AlgF is a Pseudomonas protein involved in alginate biosynthesis. The site considered here is made largely of loops, with a small nonpolar patch of alanine and leucine bordered by charged side chains.

Target sequence: MNAKQLSAPQVFAPAGSTPLTEISVSTYRTQVDVVINGLPGGANVTVDFKVDGLEAKHDKGTAVANQPLRIPLQAAAYKLQEGKNAQITYTIDGSPVVSPALNIKIVK

Starting binder, an 86-residue minibinder: SNEERYEFLRKKEEELRYRIDTKLKKKVEEGKDPEEMKKEKSELHEYVAETLARILENVEDKKITMEEAKVKVRKLERKVDRILNQ

Modelled complex:
């Protein structure tokens, strides 16, 4: 049983392989993807997306060993939030530990 | 303009969130269970955000006019009010 420290999540374009530094509403009209590395295979993950600290969406996924977990974040979560900051964290079910946050700005 | 359409919907989301928060706070003050009201708040916020985002997308994609969008927003407002007054 490995007690690894969790890494922060990243956000990618839907077909992208490069982490985004901002979520552009006009560019990503359908979704972006939350990408989480370093998870044990079979881990059930809950992703929290918050805008300016207010609670928002919870999305779930299950990790496969030695693969990034990629969870869609639908545009409804950010489309009307231009100019605000999002905080994205995750937890693994059965653990109280919350990941480091990704802080990312939502822009036009 | 697209900027005017965006601002109309953004302001409606803020107004509806405020209305939801205010009404559910009053229900807690009147004796309703705070945890149930917190859950209802989250569900209504999400419903409002999803509905308004879909309306904006349909306007941007020219599937509906802005006049049709305003009708859909008014329907959303009535739906939220109906739920809050149960």
């Amino acid at each position: 049983m490995n007690a690894k420290q969790l890494s922060a999540p990243q956000v990618f374009a839907p077909a992208g392989s490069t982490p985004l530094t901002e979520i552009s509403v006009s560019t990503y009209r359908t979704q972006v993807d939350v990408v989480i590395n370093g998870l044990p295979g079979g881990a059930n993950v809950t992703v929290d997306f918050k805008v300016d600290g207010l609670e928002a969406k919870h999305d779930k996924g299950t990790a496969v060993a030695n693969q990034p977990l990629r969870i869609p974040l639908q545009a409804a979560a950010y489309k009307l939030q231009e100019g605000k900051n999002a905080q994205i964290t995750y937890t693994i079910d059965g653990s109280p530990v919350v990941s480091p946050a990704l802080n990312i700005k939502i822009v036009k | 303009s697209n900027e005017e359409r965006y601002e109309f919907l953004r302001k409606k989301e803020e107004e509806l969130r405020y209305r939801i928060d205010t009404k559910l706070k009053k229900k807690v003050e009147e004796g309703k269970d705070p945890e149930e009201m917190k859950k209802e708040k989250s569900e209504l916020h999400e419903y409002v955000a999803e509905t308004l985002a879909r309306i904006l997308e349909n306007v941007e994609d020219k599937k509906i006019t802005m006049e049709e969008a305003k009708v859909k927003v008014r329907k959303l407002e009535r739906k939220v009010d109906r739920i809050l007054n149960q």

In the starting design, the binder's first helix placed Y6, L9 and E13 against the target loop running from K79 to E82. Its second helix laid E50, A53 and L56 across target A76 and K79, flanked by salt bridges from binder E46 to target K57 and from binder E60 to target K79. All structures and outcomes here were computed, not measured. Each candidate was compared with its parent, the best design up to that point.

## Candidate 1: A53F

With A53F in the second helix, the complex was predicted to form more readily. Alanine had touched target A76 and K79; phenylalanine also reached A75, and binder L56 gained contact with target L80. Fuller coverage of the nonpolar patch probably explained the gain. This candidate became the parent.

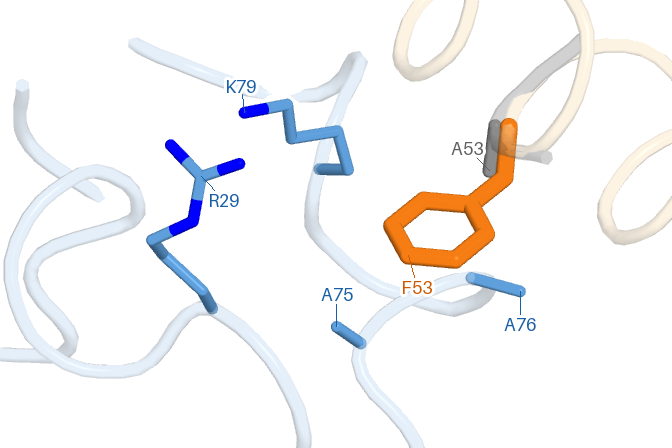
A53F beside target R29, A75, A76 and K79, with the old side chain gray, the new one orange and target residues blue. Each close-up shows one of several predicted models, with close polar atoms joined by dashes; the discussion ignores those that don't recur across predictions.

## Candidate 2: E46D

Put simply, E46D left the binder predicted to stick about as before. Aspartate is one methylene shorter than glutamate, but it still formed the salt bridge to target K57, suggesting that charge mattered more than reach. The parent was retained.

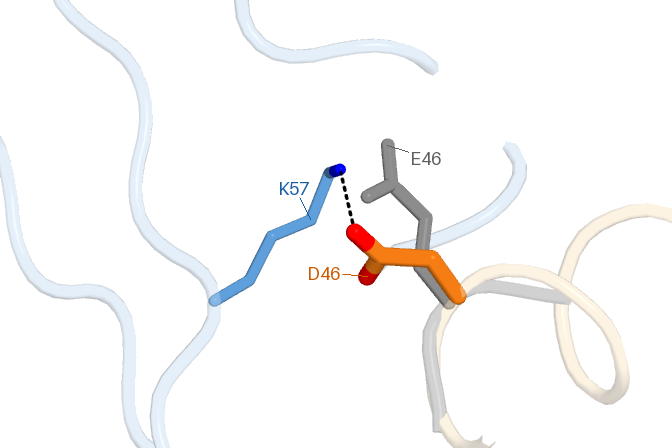
E46D beside target K57.

## Candidate 3: R10E

The model's output for R10E was greatly impaired binding. From the first helix, arginine had hydrogen-bonded to the backbone of target E82, despite lying near the positive K84. Glutamate might seem a better neighbor for that lysine, but it cannot donate such a bond, a plausible cause of the loss. The candidate could not be placed reliably on the target.

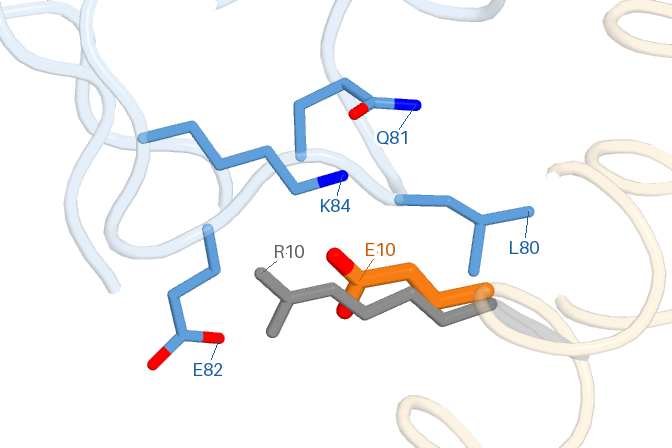
R10E laid onto the parent's pose, with target L80, Q81, E82 and K84.

## Candidate 4: F53S

Once F53S was made, the binder was expected to grip more loosely than the parent. Serine still touched target A76 and K79 but no longer reached A75, and the salt bridge from binder E60 to target K79 disappeared. A small polar group probably covered this patch poorly.

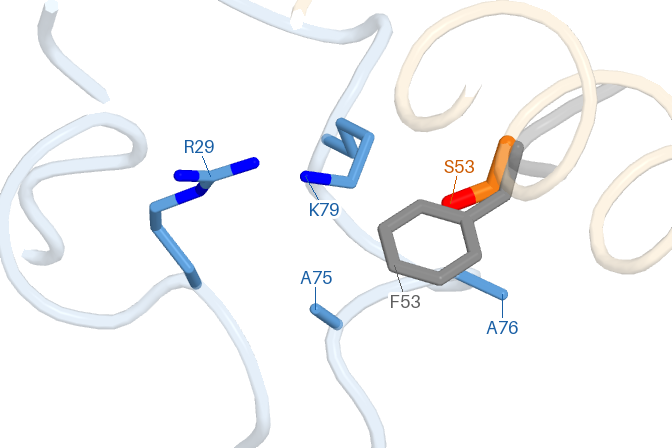
F53S with target R29, A75, A76 and K79.

## Candidate 5: Y6H

With Y6H, the complex was predicted to form far less readily. Tyrosine had rested against target L80 and E82 while hydrogen-bonding to the loop backbone from K79 to E82. The shorter histidine may have been unable to span that distance, although its own placement was uncertain.

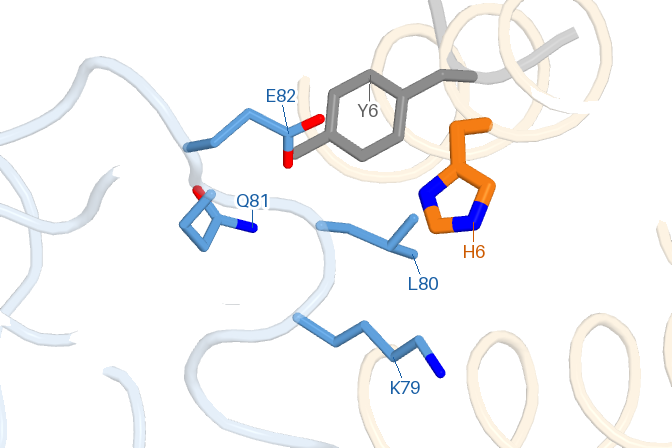
Y6H beside target K79, L80, Q81 and E82.

## Candidate 6: E46P

E46P made the modelled binder stick less tightly. The salt bridge to target K57 gave way to a glancing contact with target A56. Proline also lacks the backbone NH used in helical hydrogen bonding, so it may have disturbed the second helix as well as removing the charge.

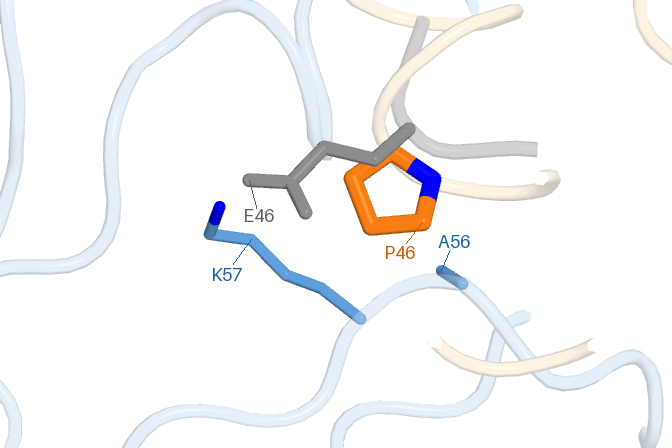
E46P with target A56 and K57.

## Candidate 7: A49V

For A49V, the model indicated impaired binding. Alanine had grazed target A76, and valine only brushed A76, L80 and Q81. Elsewhere, binder L9 lost target L80, binder E50 replaced E46 as the partner of target K57, and binder E3 and R17 gained target K108 and L54, respectively. These mixed changes offered no clear explanation.

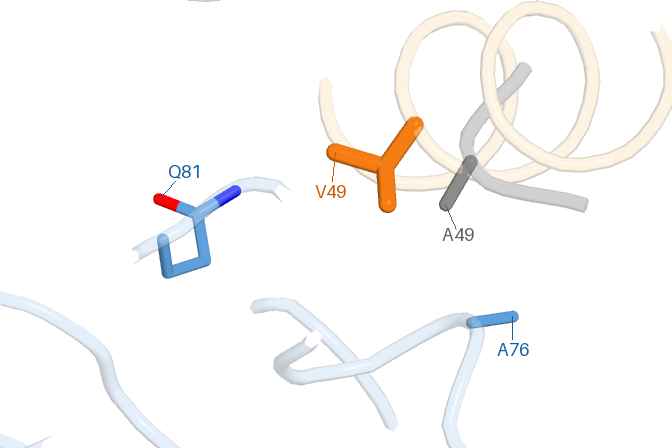
A49V with target A76 and Q81.

## Candidate 8: L9M

After L9M, the predicted grip was looser than the parent's. Methionine lay against target L80 as leucine had, but binder L56 lost its contact with that residue. The flexible, unbranched chain may have supported the surrounding packing less well.

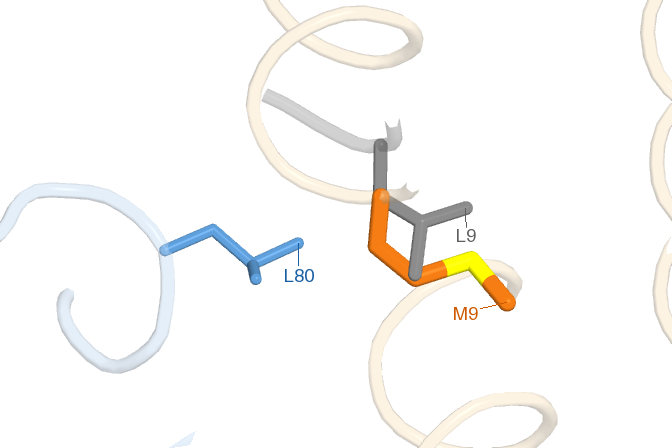
L9M beside target L80.

## Candidate 9: E14L

When the binder carried E14L, the complex was expected to form much less readily. Glutamate had linked the first helix to target K84 through a salt bridge, and no dependable binding arrangement emerged with leucine. The likely cost was leaving that lysine without its charged partner.

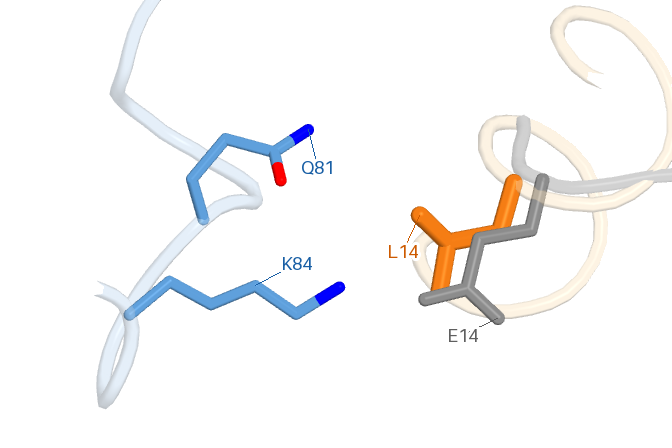
E14L with target Q81 and K84.

## Candidate 10: Y6K, R10K, R17M and F53V

Together, Y6K, R10K, R17M and F53V were predicted to make the binder stick less tightly. In the parent, Y6 and R10 had hydrogen-bonded to the target loop's backbone, R17 to the backbone of target E55, and F53 had covered the nonpolar patch. The new contacts were uncertain, and no single mutation could be blamed.

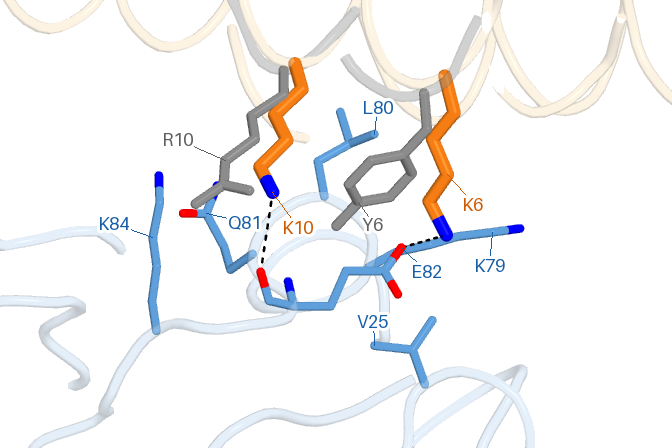
Y6K and R10K with target V25, K79, L80, Q81, E82 and K84.

## Candidate 11: Y6F

The computed result for Y6F was severely impaired binding, with no trustworthy placement on the target. Phenylalanine keeps tyrosine's ring and lacks only its hydroxyl. The comparison therefore suggested that hydrogen bonding from this group to the target loop was central to the role of binder Y6.

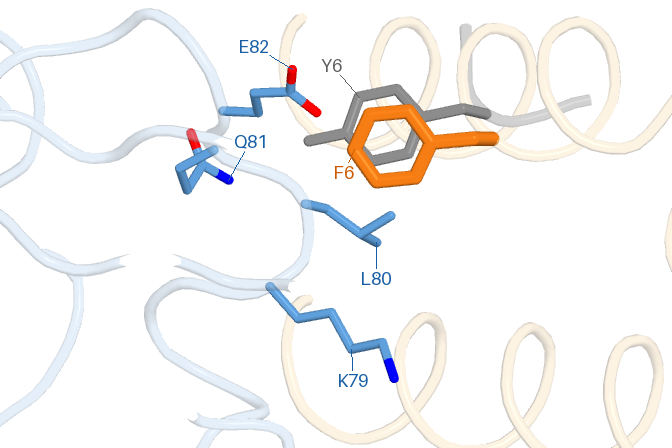
Y6F beside target K79, L80, Q81 and E82.

## Candidate 12: E60A

Once E60A was made, the binder was predicted to grip far more loosely, and its position became uncertain. Alanine has neither the charge nor the length to reproduce glutamate's salt bridge with target K79, which probably helped secure the second helix in this parent.

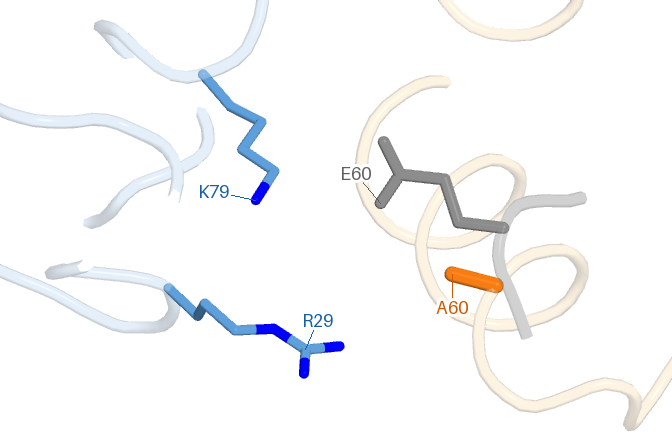
E60A with target R29 and K79.

## Candidate 13: Y6K

With Y6K alone, the modelled complex formed far less readily and had no well-defined geometry. Lysine can donate hydrogen bonds, but it lacks the rigid ring that had lain against target L80 and E82. The loop seemed to require ring and hydroxyl together.

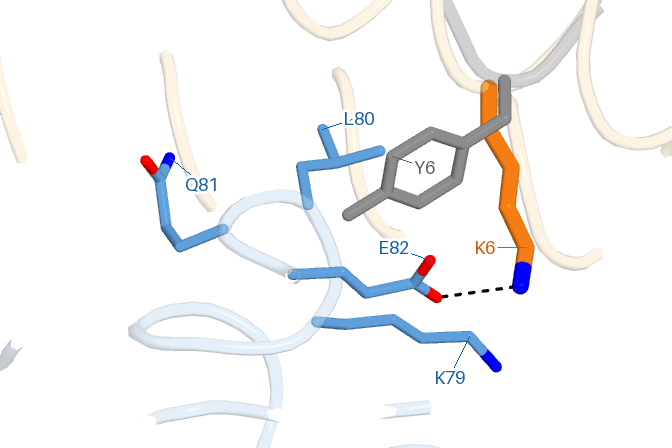
Y6K beside target K79, L80, Q81 and E82.

## Candidate 14: R5A, E46D, E50R and F53V

In combination, R5A, E46D, E50R and F53V were predicted to make the binder stick more tightly. Position 5 had no lasting target contact before or after, D46 kept the bridge to target K57, and R50 settled against target A76, which glutamate had only skimmed. V53 touched target A76, K79 and L80, exchanging A75 for L80.

Elsewhere, binder R17, K38 and K41 gained target A56, H58 and E55, respectively, while binder L56 lost its packing and E60 its salt bridge. The benefit could not be assigned to one mutation, and all four passed into the new parent.

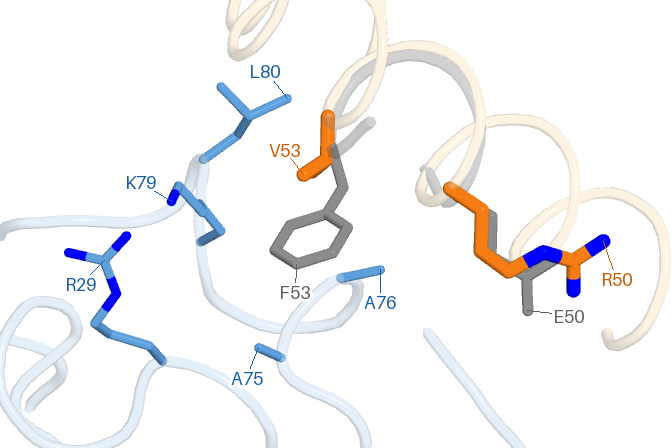
F53V and E50R with target R29, A75, A76, K79 and L80.

## Candidate 15: Y6L, R10N, K38Q and S42T

For Y6L, R10N, K38Q and S42T, the model reported greatly impaired binding. L6 preserved packing against target L80 and E82 but lost tyrosine's hydrogen bonds. N10 bonded to target K84 and the L80 backbone instead of the E82 backbone, while Q38 and T42 retained only marginal contact with target H58. Losing tyrosine was a plausible contributor, given the earlier candidates, but was not isolated here.

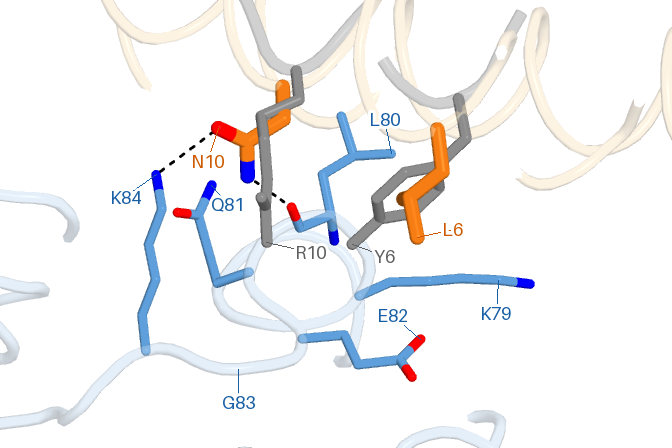
Y6L and R10N with target residues K79 through K84.

## Candidate 16: E57L

After E57L, the binder was expected to grip more tightly than the parent. Glutamate had scarcely reached target K79, whereas leucine lay against target R29. Binder E60 now bridged to both R29 and K79, and binder L56 regained K79, although contacts with target A56 and H58 were lost. Leucine probably supported the arginine's hydrocarbon stem while a neighboring acid met its charge. This candidate became the parent.

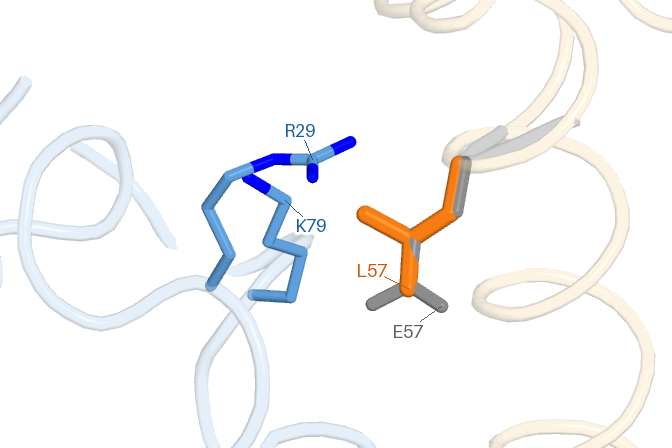
E57L with target R29 and K79, the old binder laid onto the new pose.

## Candidate 17: R50E

With R50E, the complex was predicted to form about as readily. Both side chains rested on target A76, suggesting that their charge mattered little. Binder R17 gained target L54, and binder E14 lost its bridge to target K84. The parent kept R50.

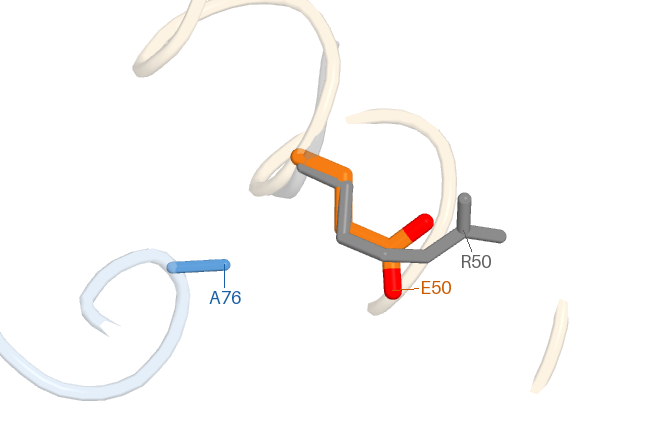
R50E beside target A76.

## Candidate 18: A49L

In short, A49L left the modelled binder sticking much as before. Leucine kept alanine's contact with target A76. Binder R17 gained target L54, while binder E13 and E14 lost their links to target Q81 and K84. Size alone thus seemed not to explain valine's earlier penalty, which may have reflected its poorer suitability for helices or the different parent. A49 was retained.

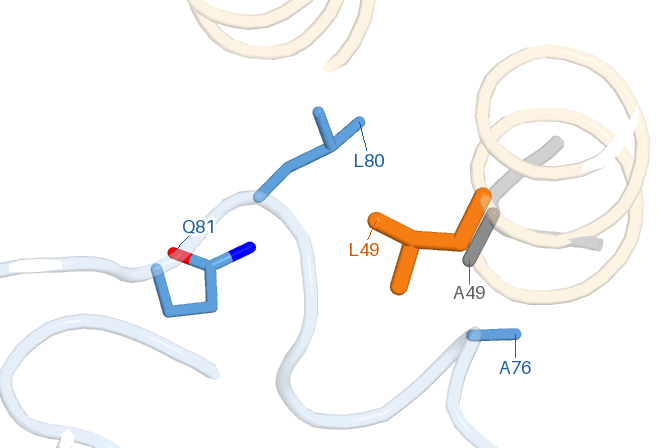
A49L with target A76, L80 and Q81.

## Candidate 19: V53N

The prediction for V53N was sharply impaired binding. In this parent valine had contacted target A75, A76, K79 and L80, whereas asparagine kept only A76 and K79. As with serine, a polar side chain appeared ill suited to the nonpolar patch.

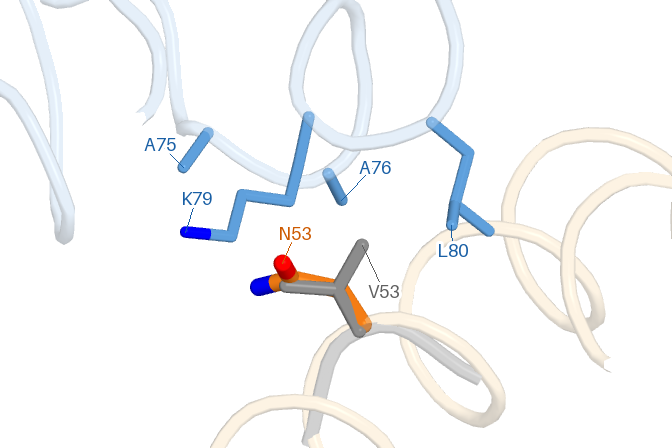
V53N with target A75, A76, K79 and L80.

## The resulting design and the target's preferences

Candidate 16 was the best overall, with predicted binding far better than that of the starting design. It differed from the start by R5A, E46D, E50R, A53V and E57L.

Final sequence: SNEEAYEFLRKKEEELRYRIDTKLKKKVEEGKDPEEMKKEKSELHDYVARTLVRILLNVEDKKITMEEAKVKVRKLERKVDRILNQ

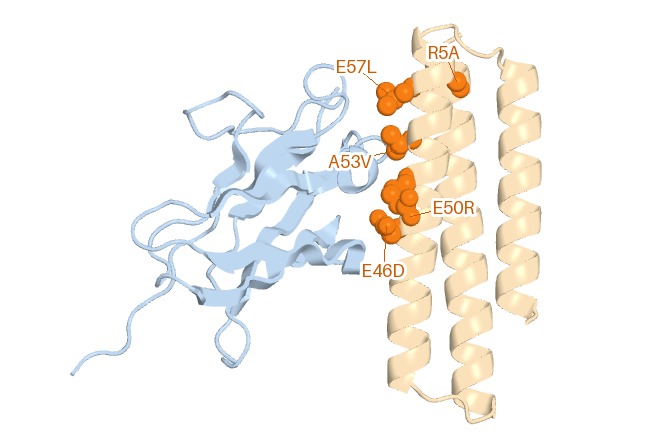
The final complex, with the target pale blue, the binder pale orange and side chains that differ from the start as orange spheres.

On the binder's first helix, the predictions favored precise polar contacts: tyrosine at 6 for the backbone of target K79 to E82, arginine at 10 near that loop, and glutamate at 14 facing target K84. Leucine was preferred to methionine at 9.

On the second helix, they favored a nonpolar side chain larger than alanine at 53, over the patch around target A76, and leucine at 57 against target R29. Acids flanked this packing, with either aspartate or glutamate at 46 for target K57 and glutamate at 60 for target R29 and K79. Position 50 accepted either charge, and 49 accepted alanine or leucine.

The changes to avoid, by these predictions, were replacing Y6 even with another aromatic residue, reversing the charge at 10, removing the acids at 14 or 60, and placing proline at 46, valine at 49 or a polar residue at 53.